Q: The only tyrosine in the target, a TIGR02647 family protein from Alphaproteobacteria, sits beside a helical patch of leucine and methionine. What suits this site in a 91-residue minibinder?

Target: MSHADRELLTALAAMCAQYLENDGVLDHQCMSAGEKAVRVLIQHGLVTPSARGGAWTDAGRAVLRDA

Starting binder: SLRRAMENVLRLVRRLMRESSPEVARKIRPHLDKALKVAEEVTKELARLYAKGSSPENLRKINETTAKGSSAMIQLFIDTHNIPQEARAAQ

Here is the predicted structure of the unmutated complex.
Amino acid sequence: MSHADRELLTALAAMCAQYLENDGVLDHQCMSAGEKAVRVLIQHGLVTPSARGGAWTDAGRAVLRDA
Amino acid sequence: SLRRAMENVLRLVRRLMRESSPEVARKIRPHLDKALKVAEEVTKELARLYAKGSSPENLRKINETTAKGSSAMIQLFIDTHNIPQEARAAQ
Repeated sequence: MSHADRELLTALAAMCAQYLENDGVLDHQCMSAGEKAVRVLIQHGLVTPSARGGAWTDAGRAVLRDA
Repeated sequence: SLRRAMENVLRLVRRLMRESSPEVARKIRPHLDKALKVAEEVTKELARLYAKGSSPENLRKINETTAKGSSAMIQLFIDTHNIPQEARAAQ
């Protein structure tokens, strides 16, 4: 993963944490781009899928801590 | 703040374009242009709304306008993050 790809992924995670997260869960159903965004985070191991979208993994929490 | 978050995503996508071939940059540009227009509209509307105070109706409009901006930035990322990789795979 390139430096630029990592920075973009970190920015996506930060946006999702700020604007899609509700009670510790990413709610992919509320916005048109949310489902695709959560899917990208799942593909990179930052989020574990759930019924409502996903929950942060340890790797995802680490990325957000450094964001 | 939403303004800072939007500026950050826009900066990163501009960097992606700058570091990409002209062909890839041409594919990214329409998405960036669309997101820039939304960011400008959202920034202006939020300034107007914040000047009006904190009525429940005004707060609802602020929330809706914030969601428009954040959704546009997330959509920009989704539309552009794979373009360089897909171009390399096609060669």

A: Structures and binding outcomes here are all computed by a model, with nothing measured experimentally. At the start, binder helices 1 and 3 meet that tyrosine, Y19, and helix 3 lies across target L8, L12 and M15.

Q: What comes of R15→H/M73→W, in helices 1 and 3?

A: Predicted affinity is lower, so the start remains the current lead. Binder R15 forms a salt bridge with target E7, and binder M73 rests against target M15. The candidate cannot be placed reliably, and neither replacement can be singled out.

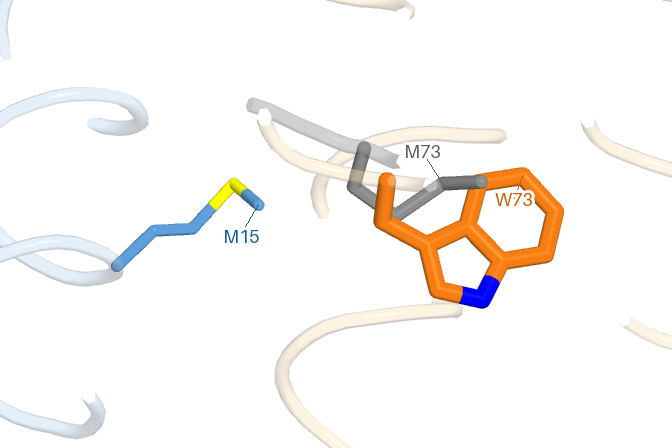
M73→W beside target M15, with the old side chain gray, the new one orange and the target blue. Only one of the repeated predictions is pictured each time, with dashes for its possible hydrogen bonds; the description keeps to bonds found in a majority of the models.

Q: And A67→W, in helix 3?

A: Predicted affinity is about the same. Alanine has no consistent partner, whereas tryptophan reaches target Y19, L20, C30 and M31. The added contact brings no evident benefit, and alanine stays.

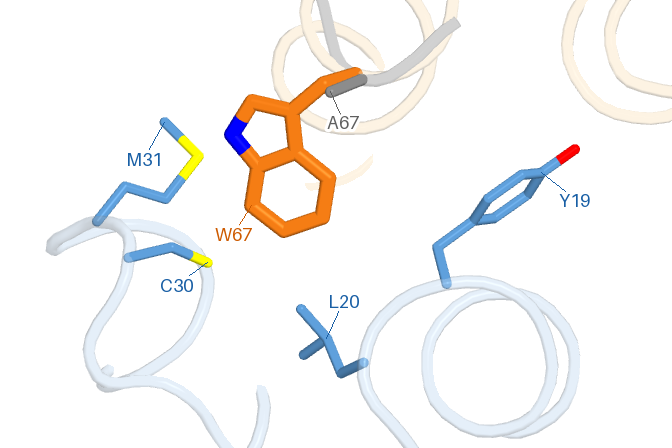
A67→W with target Y19, L20, C30 and M31.

Q: What about I78→L, further along that helix?

A: By the model, binding is about as likely as before. Isoleucine touches target K36 and A37, while leucine keeps only K36. The similar side chain seems tolerated but is not carried forward.

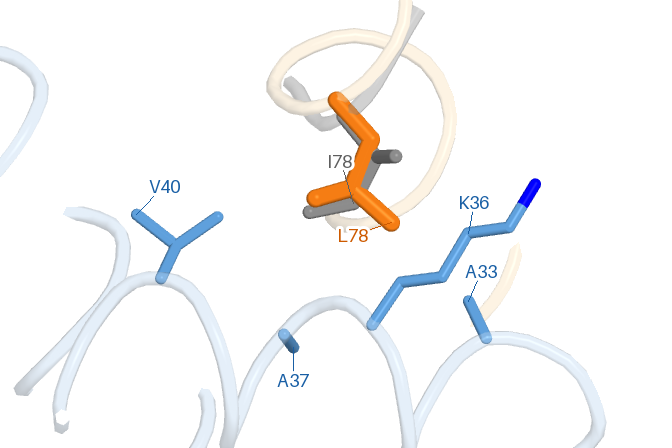
I78→L near target K36 and A37.

Q: How does I74→M fare, mid-helix?

A: Predicted affinity is higher, making this the current lead. Methionine keeps isoleucine's contacts with target L12, M15 and A33 and adds C16, L20, M31 and A37. Its longer, flexible chain probably reaches further into this hydrophobic patch.

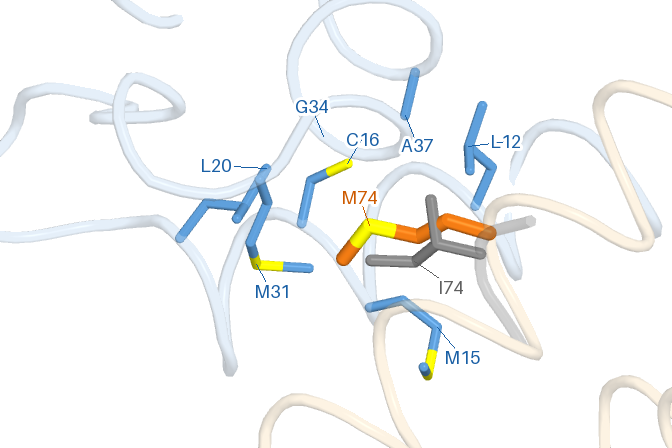
I74→M among target L12, M15, C16, L20 and M31.

Q: What does S1→F/V13→F do, at the N-terminus and in helix 1?

A: This candidate is far less likely to bind, by the model. The original serine grazes target Q18 and Y19, and the valine grazes target L8. With both phenylalanines no dependable arrangement emerges, so crowding is only a guess.

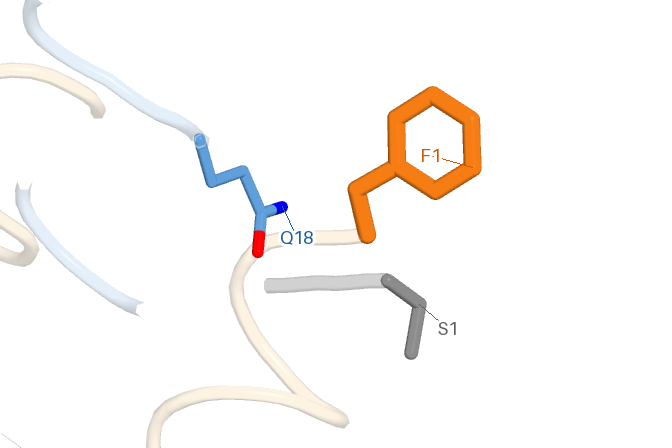
S1→F beside target Q18.

Q: And M73→L/F77→V, both in helix 3?

A: The pair gives higher predicted affinity and joins the current lead. Leucine keeps the contact with target M15. Valine retains target L8 and L12, trading L9 and V40 for M15. Binder S71 also gains hydrogen bonds to target S32 and the A33 backbone. Smaller side chains may let the helix settle differently, though neither replacement earns separate credit.

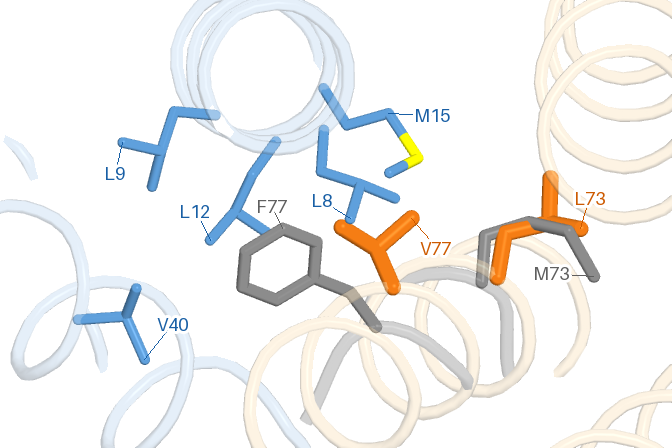
M73→L/F77→V with target L8, L12 and M15.

Q: What happens with S71→V/T80→Y, on the same helix?

A: Predicted affinity is much lower. Valine still touches target M31 but lacks the hydroxyl for serine's hydrogen bonds. Position 80 leaves target L8 to hydrogen-bond with target D5, and binder R15 loses its salt bridge. The lost polar contacts plausibly matter, but either replacement could be responsible.

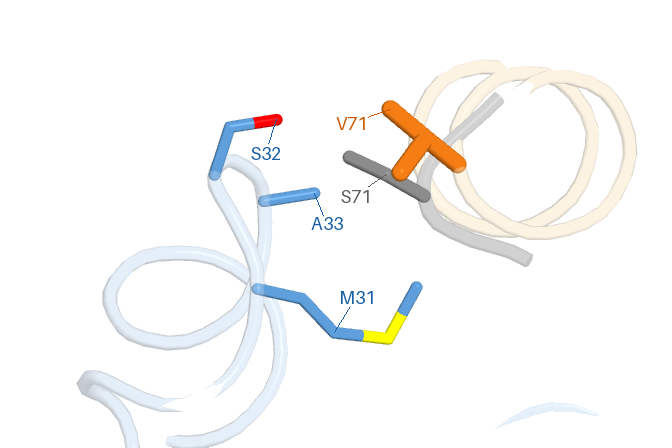
S71→V beside target M31, S32 and A33.

Q: How about binder L12→A, in helix 1?

A: Predicted affinity hardly moves, and leucine stays. Alanine touches the same target residues, E7 and L8, suggesting that leucine's full length is dispensable.

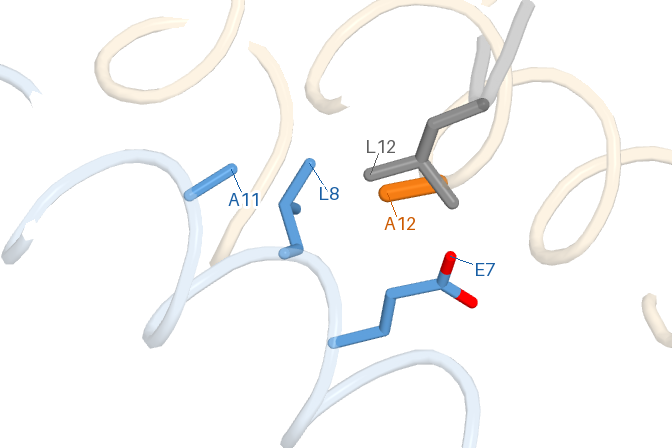
Binder L12→A with target E7, L8 and A11.

Q: And binder L12→Y?

A: By the model, binding is far less likely. Tyrosine keeps target E7 and L8 and adds A11, while binder I78 loses target L12 and V40. Those losses also occur with alanine, so the contacts leave the drop unexplained; the ring may simply be too bulky.

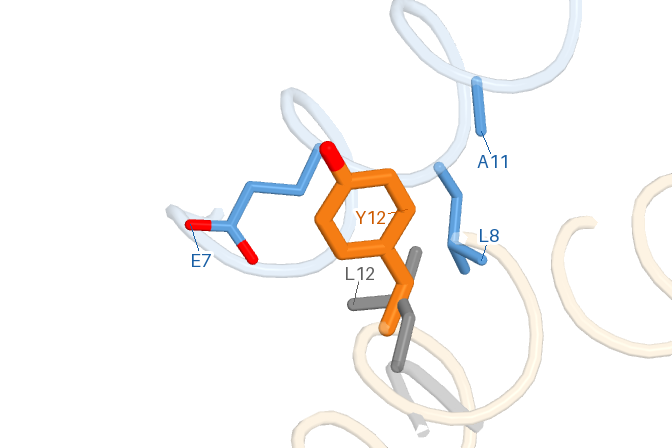
Binder L12→Y with target E7, L8 and A11.

Q: What follows from V77→A/T80→V, in helix 3?

A: Predicted affinity is lower. Alanine holds target L8 and L12 but no longer reaches M15, while valine at 80 meets target L8 as threonine does. Position 77 may be underfilled, although its effect is not isolated.

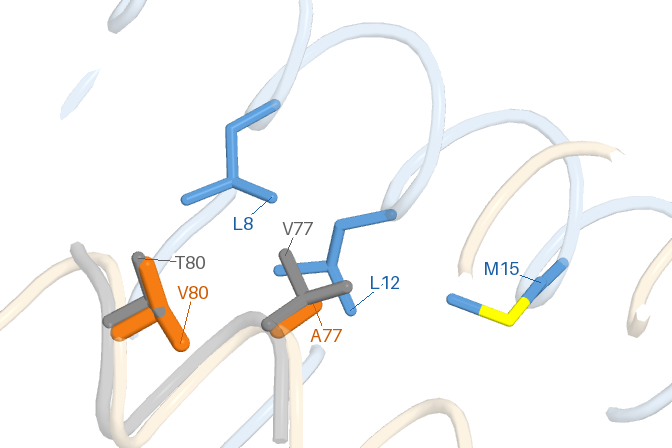
V77→A/T80→V against target L8, L12 and M15.

Q: What about S71→D?

A: The model makes this candidate less likely to bind. Aspartate preserves the hydrogen bonds to target S32 and A33 but loses contact with M31. Partly burying a charge may cost more than burying a neutral hydroxyl.

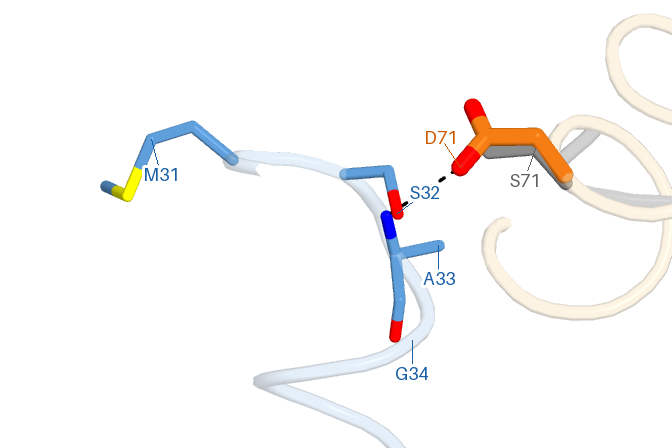
S71→D near target M31, S32 and A33.

Q: And next door, S70→E?

A: Predicted affinity comes out lower. Glutamate adds target M31 to serine's contact with Y19, but binder L73, M74 and I78 lose target M15, L12 and V40, respectively. Accommodating the charged group perhaps disturbs the helix's packing.

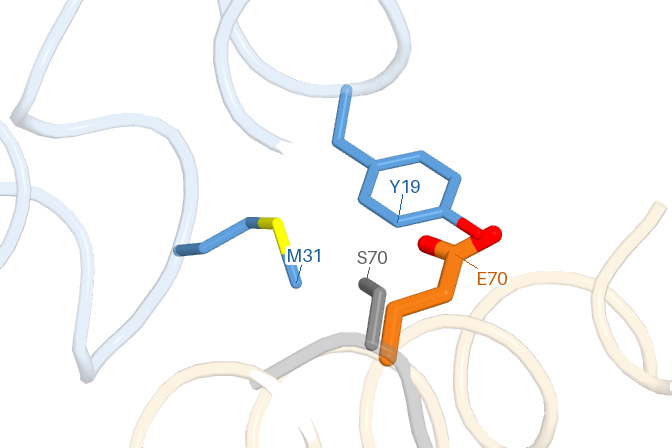
S70→E with target Y19 and M31.

Q: How does L2→V fare, at the beginning of helix 1?

A: It lowers predicted affinity. The backbone hydrogen bond with target Y19 survives, so that contact offers no explanation. Valine's weaker preference for helices may contribute.

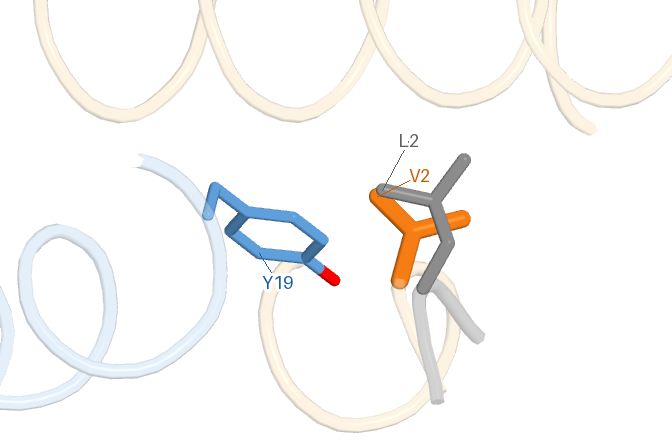
L2→V beside target Y19.

Q: What about L16→I, later in helix 1?

A: This candidate is more likely to bind, by the model, and becomes the current lead. Leucine only brushes target A4 and L8, whereas isoleucine sits against both. Branching nearer the backbone seems to put its bulk where the target can meet it.

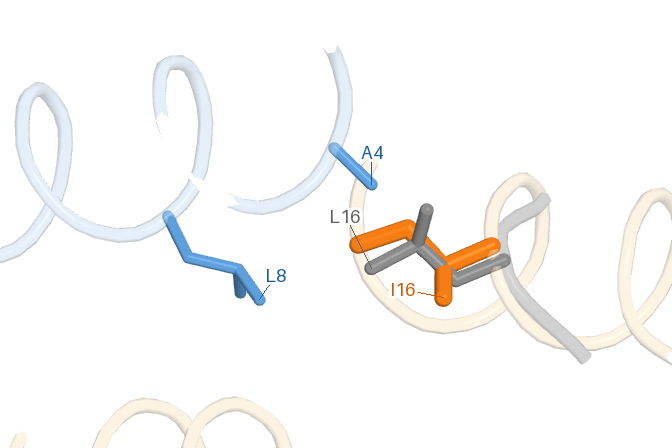
L16→I with target A4 and L8.

Q: What does S1→F do alone?

A: Predicted affinity is far lower. Serine skims target Q18 and Y19, and phenylalanine skims only Y19. That hardly explains so large a drop, but this replacement may have been enough to harm the earlier pair.

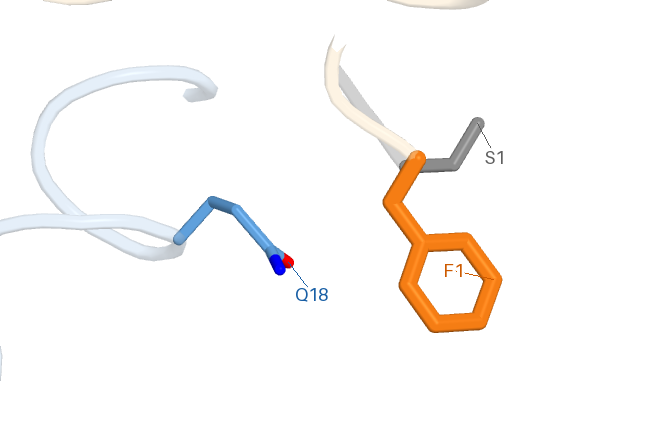
S1→F near target Q18.

Q: And L2→V, now with binder I16 present?

A: Predicted affinity is again lower, with the backbone hydrogen bond to target Y19 intact. The preference for leucine holds in both settings.

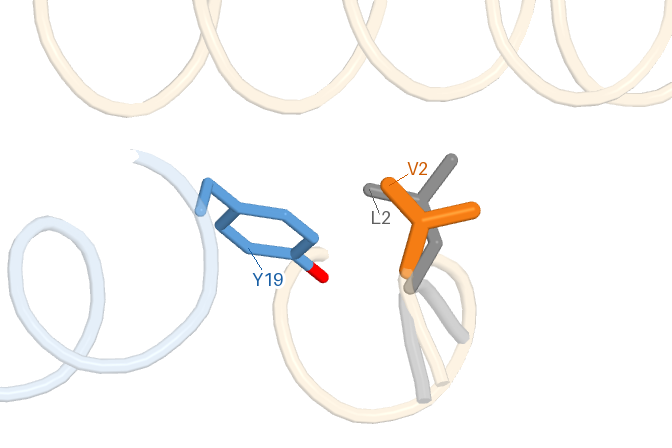
L2→V next to target Y19.

Q: What comes of S70→Q/M74→I?

A: Modelled affinity is roughly unchanged, and the current lead stands. Glutamine touches target Y19 and M31, as serine now does. Isoleucine meets target M15 and A33, giving up methionine's wider reach. Glutamine might compensate, or methionine might matter less in this setting; the pair cannot distinguish these.

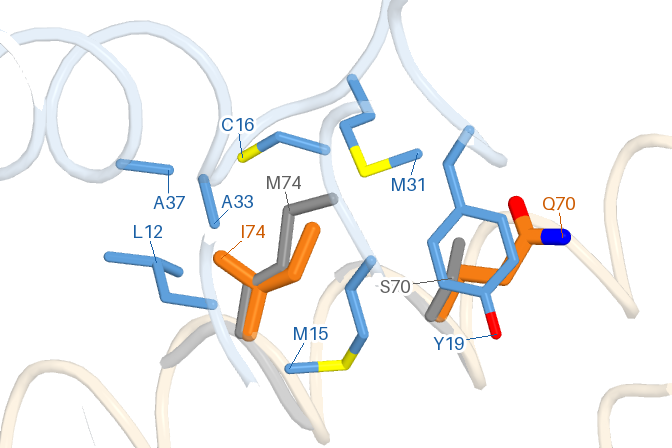
S70→Q/M74→I among target M15, Y19, M31 and A33.

Q: How about H81→L, late in helix 3?

A: Predicted affinity is higher, and the replacement enters the current lead. Histidine lies against target L9 and H44, leucine against target D5, L8 and L9. A nonpolar side chain probably suits those neighboring leucines better.

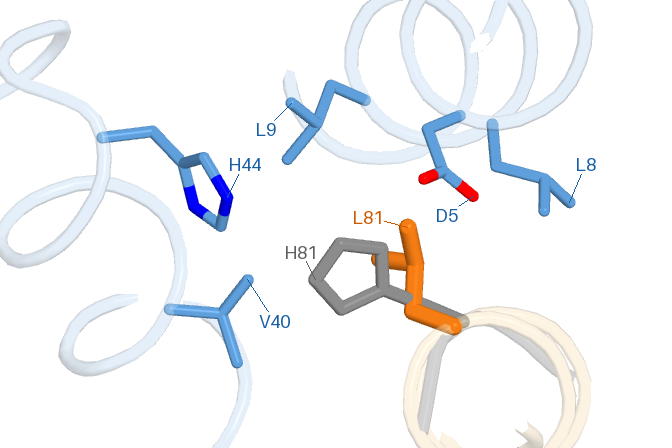
H81→L with target D5, L8, L9 and H44.

Q: And A67→I/S71→D?

A: Binding is less likely, by the model. Alanine by now rests on target M31, while isoleucine only grazes C30 and M31. Aspartate hydrogen-bonds with target S32 and A33, and binder I78 loses target V40. The result agrees with aspartate's effect alone, leaving isoleucine's share uncertain.

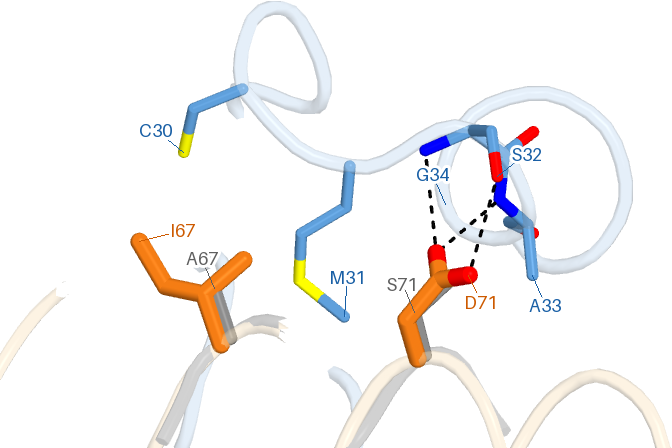
A67→I/S71→D near target C30, M31, S32 and A33.

Q: Which design ranks highest overall?

A: The one carrying L16→I/M73→L/I74→M/F77→V/H81→L. Its predicted affinity is far higher than the start's, and its interface is modelled with confidence.

Its sequence: SLRRAMENVLRLVRRIMRESSPEVARKIRPHLDKALKVAEEVTKELARLYAKGSSPENLRKINETTAKGSSALMQLVIDTLNIPQEARAAQ

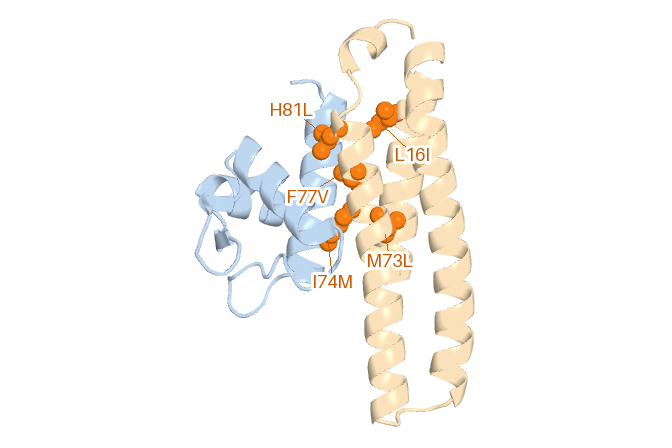
The whole final complex, with the target pale blue, the binder pale orange and side chains that differ from the start as orange spheres.

Q: So what does this target want from a binder?

A: The predictions favor medium-sized nonpolar side chains along helix 3. Binder M74 reaches across target L12, M15, C16, L20 and M31, while binder L73, V77, I78 and L81 extend the packing over target L8, L9, L12, M15 and V40. At the edge, they favor a small neutral hydrogen-bonding residue, binder S71, facing target S32 and A33.

On helix 1, they favor leucine at 2, beside target Y19, and isoleucine at 16, against target A4 and L8. Binder R15 keeps its salt bridge with target E7, though its contribution is never isolated.

The predictions disfavor aromatic bulk at binder positions 1 and 12, negative charge at 70 and 71, and possibly anything smaller than valine at 77. Touching more of the target does not by itself raise predicted affinity.